# Substitutions in a minibinder directed at a bacterial GRAM domain protein

The target is a bacterial GRAM domain-containing protein, and the sequence shown may represent just one of its domains. Its site consists mostly of strands, with some adjoining loops, and is faced by two helices of an 82-residue minibinder. All structures and binding effects described here are computed, and none has been measured.

Target sequence: MKIDLAPNEKLLREGAANLQRGLETVGGRLVLTDSRLVFSSHAFNVRTGTTDIPLSAVQSVRPCWTRFLGLFPLMPNSLAVATESGDHRFVLSGRSAWADAIGSAVSRLRA

Starting binder sequence: GPGFGPELMLIFFLYQMIKQLMFLLAEELEEEEEEDDDEDDEDEEIREKIKDLLFDIMGGVQNHFAKLFLRFIEEEEREEEQ

Here is the predicted structure of the unmutated complex.
């Protein structure tokens, strides 16, 4: 599944991810550009949707543990992207590279 | 207590083992992609599709067990109301 980019928008990083939304875990792809972080969900026989986070809305990016039902830590393979509306938590491979990429993109936007 | 006994723990453990194995495989595929500079576009696409599938399975396993767990809690609450 591909995200449609604006004409001047540059893709910086793309990869498979799970988005944890409440008690639900949604599979899809995470895409970082020079202006936003976009998660595009897909599930067989279910509506696809996107979660679009402008980099200007990102307050912090922190490694965290993936938890079952918000209680029991399972694996240290999630990244929490904090915004005013709350945290967006992604299960990722290459978590450090993702954190560095997002942090660098946010810094460039705010510089 | 007896309602949350060894059977639910075993199922939980098995699901977590499956998820862990899928994540480790996804990490290995990620490392292979980063090391192979001369790989053509079709091989990269196949690897990306496999990683997508692994992450979909991981999410599905998580959701499946969460549903089982919540239904088990619901059934215990219903029995206590009688």
């Amino acid at each position: 599944m591909k995200i449609d980019l604006a004409p001047n928008e540059k893709l910086l990083r793309e990869g498979a991810a799970n988005l944890q939304r409440g008690l639900e875990t949604v599979g899809g792809r995470l895409v970082l550009t020079d202006s936003r972080l976009v998660f595009s969900s897909h599930a067989f026989n279910v509506r696809t949707g996107t979660t679009d986070i402008p980099l200007s809305a990102v307050q912090s990016v922190r490694p965290c543990w993936t938890r079952f039902l918000g209680l029991f830590p399972l694996m240290p393979n999630s990244l929490a992207v904090a915004t005013e509306s709350g945290d967006h938590r992604f299960v990722l491979s290459g978590r450090s590279a993702w954190a560095d990429a997002i942090g660098s993109a946010v810094s460039r936007l705010r510089a | 207590g007896p309602g949350f006994g060894p059977e639910l723990m075993l199922i939980f453990f098995l699901y977590q083992m499956i998820k862990q194995l899928m994540f480790l495989l996804a990490e290995e595929l990620e490392e292979e992609e980063e090391e192979d500079d001369d790989e053509d576009d079709e091989d990269e696409e196949i690897r990306e599709k496999i990683k997508d599938l692994l992450f979909d399975i991981m999410g599905g396993v998580q959701n499946h067990f969460a549903k089982l767990f919540l239904r088990f809690i619901e059934e215990e609450e219903r029995e206590e109301e009688q």

Each candidate is made from the working design, the best one so far, and is compared with it.

## Contacts along the target's strands and loops

Carrying E27D+G59L, the binder is predicted to attach to the target far less firmly. In the starting design, Glu27 of helix 1 rests on target Ser93 and hydrogen-bonds to the backbone of Gly94, while Gly59 of helix 2 makes a backbone hydrogen bond to target Asn18. The candidate has no reliable bound structure. Aspartate may be too short to reach, or leucine too bulky to fit, but the pair does not separate these possibilities. Neither is kept.

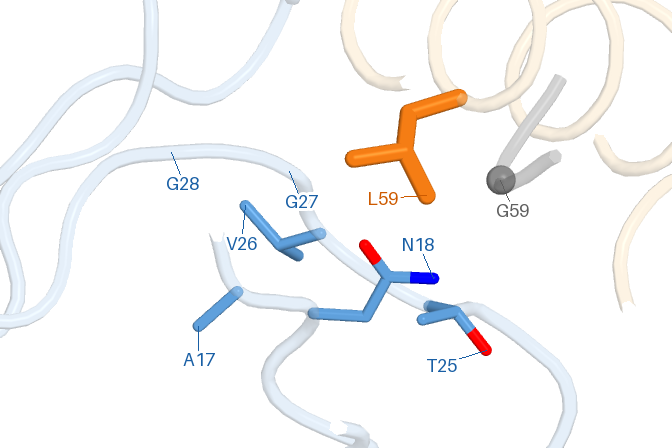
G59L is shown near target Asn18, Thr25 and Val26, with the old side chain gray, the new one orange and target residues blue. Each close-up shows one of several predicted models, with close polar atoms joined by dashes; only those that persist from model to model count as bonds in the text.

If we introduce F23Y+E30L, what we expect is looser binding. Phe23 of helix 1 lies against target Met75, Asn77, Leu92 and Ser93, and Glu30 of the same helix forms a salt bridge with target Arg13. Tyrosine adds a hydroxyl that may be hard to accommodate, and leucine cannot pair with arginine. The candidate's placement is uncertain, neither change can be singled out, and both are dropped.

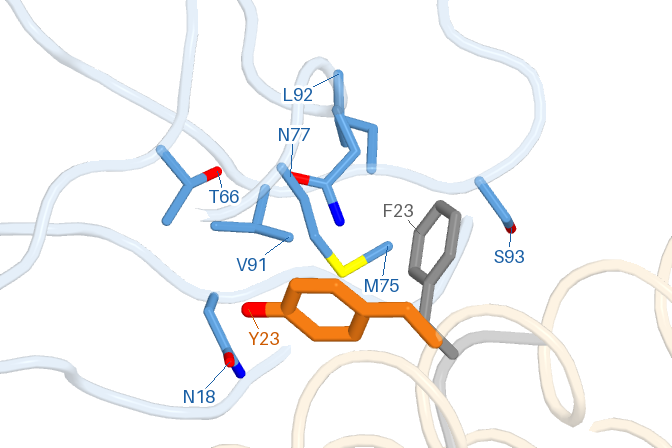
F23Y is laid onto the earlier design's pose, near target Met75, Asn77, Leu92 and Ser93.

Here F55D is examined. Predicted binding is greatly diminished by it. Phe55 of helix 2 covers target Ala16, Ala17, Val91 and Leu92, and its backbone hydrogen-bonds to Asn18. With aspartate, no convincing complex emerges. The likely reason is that a short, charged side chain leaves this nonpolar patch unfilled and is costly to remove from water. Phe55 stays.

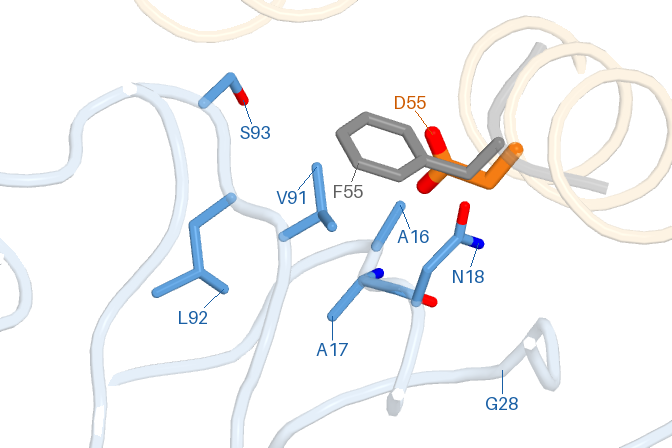
F55D is laid onto the earlier design's pose, near target Ala16, Ala17, Val91 and Leu92.

With E48L+F55Y, the modelled binder attaches far less firmly. Leucine removes the charge with which Glu48 of helix 2 pairs with target Arg29, and tyrosine adds a hydroxyl to the ring at binder position 55. No dependable pose results. A dislike of polar groups at position 55 would fit both this candidate and F55D, although the lost salt bridge could also be responsible. The starting design is retained.

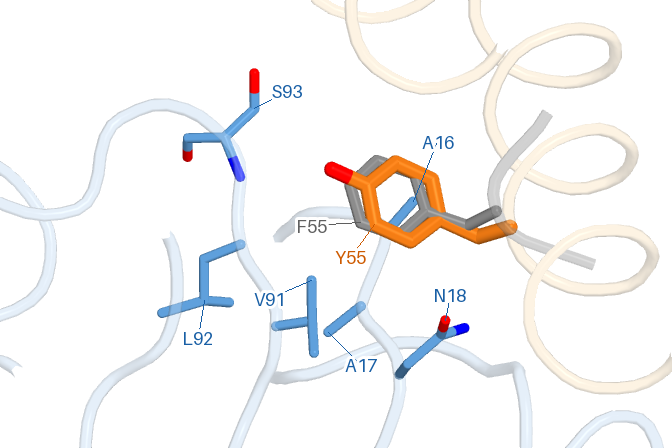
F55Y is shown near target Ala16, Ala17, Asn18, Val91 and Leu92.

## The interface margins and their surroundings

Introducing D43E gives roughly steady predicted binding. Neither aspartate nor glutamate at this helix 2 position makes a lasting contact with the target, and the charge is conserved. The backbone hydrogen bond from binder Gly59 to target Asn18 disappears without evident cost. The substitution is not adopted.

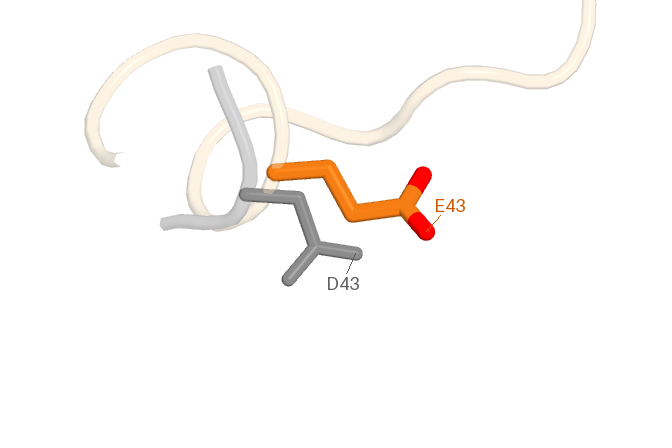
D43E is shown, with no target residue close enough to be drawn.

Next, M58I is examined, and computed binding is diminished by it. Met58 of helix 2 only grazes target Asn18 and Val91, yet the isoleucine candidate cannot be placed with confidence. Such light contacts do not explain the loss. Isoleucine branches close to the backbone and may fit the helix or its surroundings less well than flexible methionine. Met58 remains.

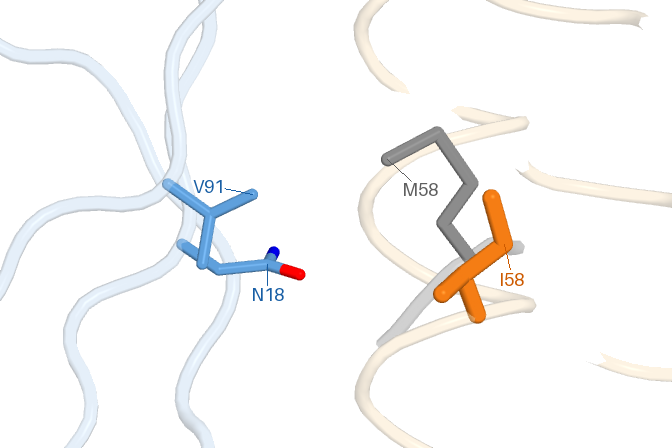
M58I is shown beside target Asn18 and Val91.

Carrying E27D+Q62E, the binder is expected to attach far less firmly. The side chain that reaches target Ser93 and Gly94 is again shortened, and Gln62 of helix 2, which leans on target Thr25, acquires a negative charge. The bound arrangement is unresolved. E27D is shared with the first candidate, which makes it suspect, but a carboxylate beside Thr25 could also be unfavorable. Both are discarded.

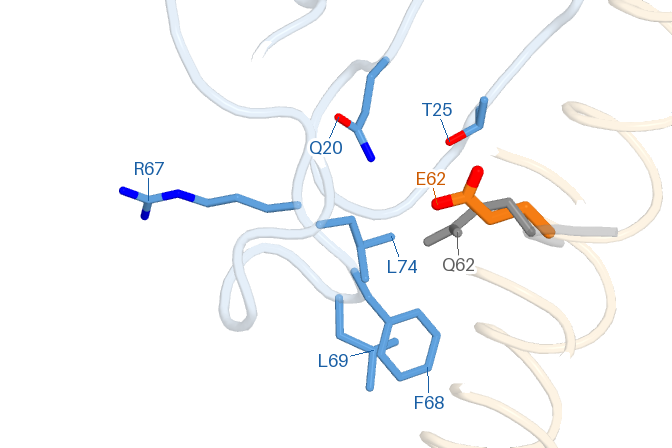
Q62E is shown near target Thr25, Arg67 and Phe68.

If we introduce K19Q, the prediction is tighter binding. Lys19 of helix 1 brushes target Leu74, whereas glutamine brushes Met75. Elsewhere, binder Phe55 gains packing against target Asn18, and Gly59 loses its hydrogen bond to that residue. A neutral amide may suit this hydrophobic edge better than a positive charge, though the contacts alone give no clear explanation. K19Q enters the working design.

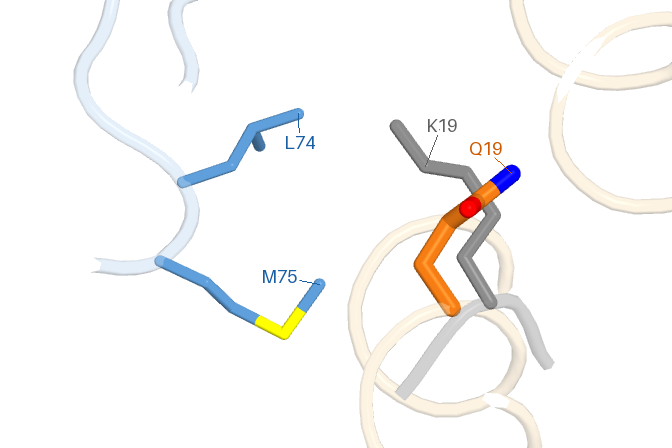
K19Q is shown beside target Leu74 and Met75.

Here A66Y is examined. Modelled binding is weakened by it. Ala66 of helix 2 sits against target Phe68, and tyrosine extends the contact to Leu23, Glu24 and Leu69. However, binder Leu70 loses its packing on target Leu69. The large ring may displace a neighbor that already fits well, so a wider footprint need not be an advantage. Ala66 is kept.

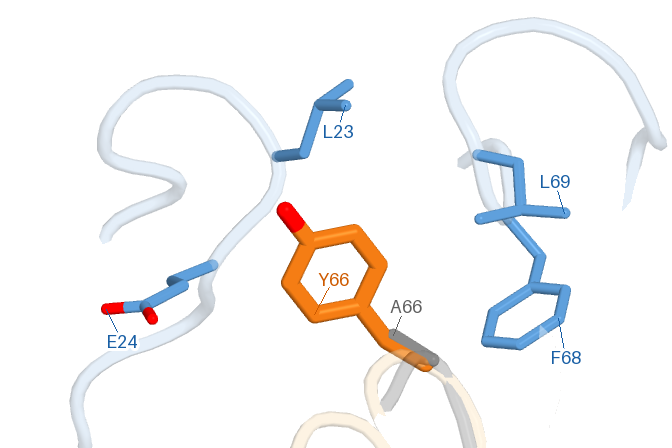
A66Y is shown among target Leu23, Glu24, Phe68 and Leu69.

With E30Q, the binder is predicted to attach with about equal firmness. The salt bridge from binder Glu30 to target Arg13 gives way to glancing contacts with Arg13 and Ser93. This bridge appears to contribute little, perhaps because water competes for both charges. Its loss alone is therefore unlikely to explain the F23Y+E30L result. The working design keeps Glu30.

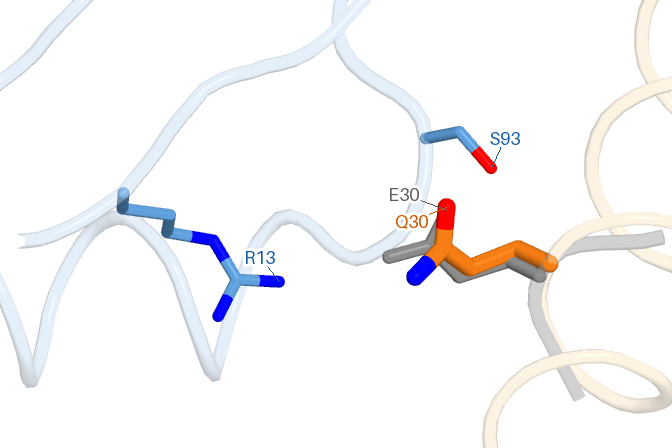
E30Q is shown near target Arg13 and Ser93.

## The surfaces around target Thr25 and Ser93

If we introduce E27D+G59L again, now alongside Gln19, we expect far looser binding. In this working design, Gly59 only skims target Asn18 and Thr25, while Glu27 contacts target Ser93 and Gly94. Once more the candidate has no trustworthy pose. Gln19 does not rescue the pair, whose separate effects remain unknown, and the pair is rejected.

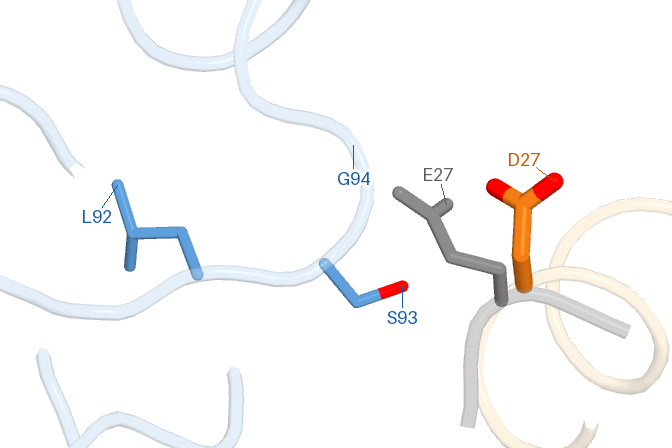
E27D is shown near target Leu92, Ser93 and Gly94.

Here Y15F+Q62H is examined. Predicted binding is enhanced by it. In helix 1, Phe15 packs against target Phe68 and Leu74 as tyrosine did. In helix 2, His62 keeps glutamine's packing on target Thr25 and Phe68 but lacks its hydrogen bond to Thr25. Binder Gly59 regains its hydrogen bond to target Asn18, while Phe55 loses its packing there. Removing a hydroxyl beside nonpolar residues may help, as may placing a flat ring beside Phe68. Neither can be credited alone, and both are carried forward.

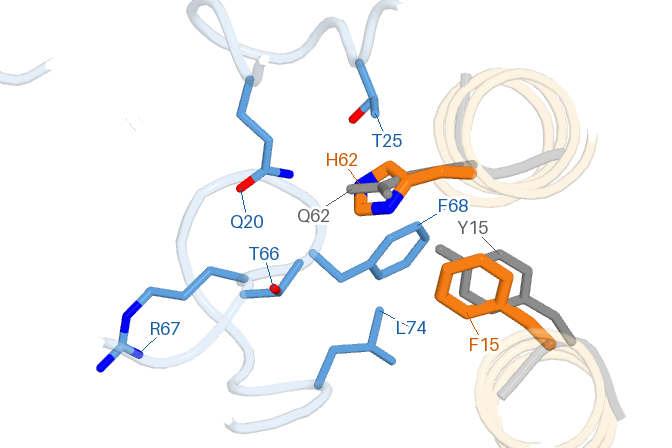
Y15F+Q62H is shown near target Thr25, Phe68 and Leu74.

Carrying F23M+D52N, the modelled binder attaches about as firmly as the working design. Met23 preserves the contacts with target Met75, Asn77 and Ser93 but gives up Leu92. In helix 2, Asn52 replaces aspartate's salt bridge to target Arg29 with a hydrogen bond and still lies against His42. The bond from binder Glu27 to target Gly94, missing from the current working design, returns. Both positions seem to tolerate these replacements, although opposing effects could cancel. Neither is adopted.

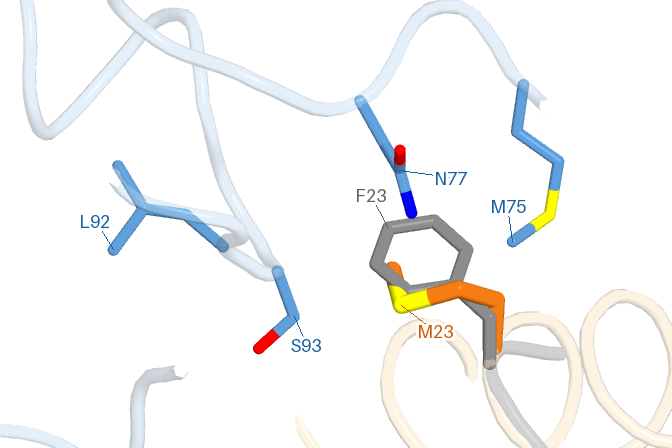
F23M is shown near target Met75, Asn77, Leu92 and Ser93.

Introducing G59A gives tighter computed binding. Glycine's backbone hydrogen bond to target Asn18 is replaced by packing of the new methyl group on Thr25. Binder Asn63 stops packing on Thr25, and Glu27 recovers its hydrogen bond to target Gly94. Alanine favors helices more than glycine does, and it plausibly fills a small gap here. A gap too narrow for leucine would also fit the G59L results, though those candidates included E27D. G59A joins the working design.

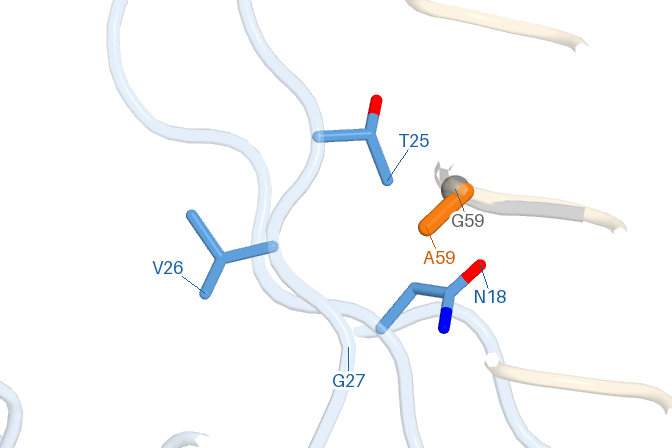
G59A is shown near target Asn18, Thr25, Val26 and Gly27.

## The acidic stretch of helix 2

Here D41E is examined. Predicted binding is essentially unaffected by it. Binder position 41 has no persistent target contact with either side chain, so the extra methylene presumably has nothing to engage. Asp41 is retained.

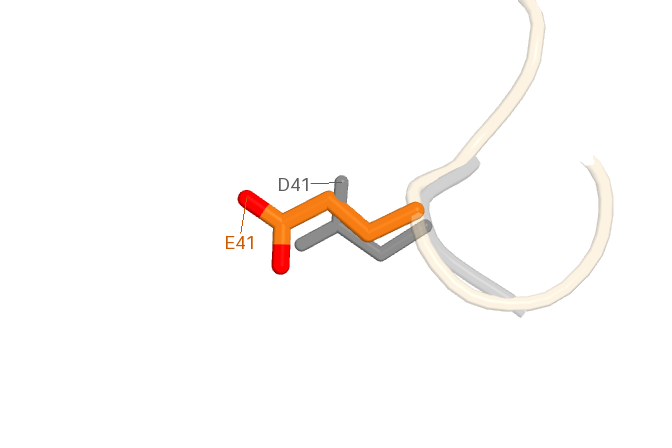
D41E is shown, with no target residue near enough to appear.

Carrying E44K, the binder is expected to attach with much the same firmness. Neither glutamate nor lysine holds a contact with the target, which probably explains why even a charge reversal is tolerated at this binder position. The working design is unchanged.

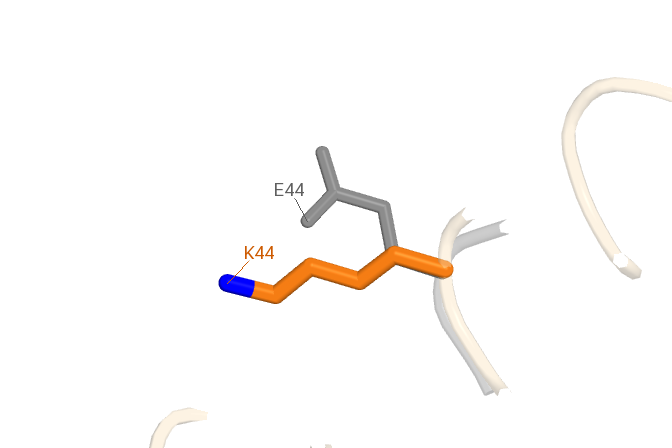
E44K is shown without target residues, as none lies close enough to be drawn.

## The complete interface

The best design carries Y15F+K19Q+G59A+Q62H. It is predicted to bind far better than the starting design, and its interface is modelled with confidence.

Final binder sequence: GPGFGPELMLIFFLFQMIQQLMFLLAEELEEEEEEDDDEDDEDEEIREKIKDLLFDIMAGVHNHFAKLFLRFIEEEEREEEQ

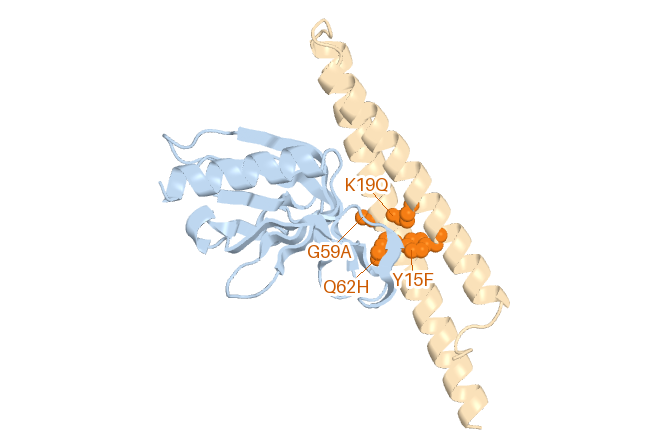
The final complex is shown with the target pale blue, the binder pale orange and the side chains that differ from the start as orange spheres.

The predictions favor a binder that covers the target's nonpolar patches with closely fitting side chains. The clearest case is phenylalanine at binder position 55, over target Ala16, Ala17, Val91 and Leu92. Position 23 suits a sizeable hydrophobic residue against target Met75, with phenylalanine retained and methionine apparently tolerated. Binder Phe12, Phe15, Phe65, Ala66, Phe69 and Leu70 gather around target Phe68, Leu69 and Leu74, although most were not varied individually. Alanine is favored at binder position 59, against target Thr25, and glutamine at position 19. His62 is favored in combination with Phe15.

Among the binder's polar contacts, Glu27 with the target Gly94 backbone and Glu48 with target Arg29 are prudent to keep, although neither was changed alone. The charges at binder positions 30 and 52 appear more dispensable, and the substitutions at 41, 43 and 44 make little difference.

The predictions argue directly against aspartate at binder position 55, isoleucine at 58 and tyrosine at 66. They also disfavor E27D+G59L, E27D+Q62E, F23Y+E30L and E48L+F55Y, but only as pairs. Overall, they favor modest, uncharged replacements beside the existing hydrophobic contacts.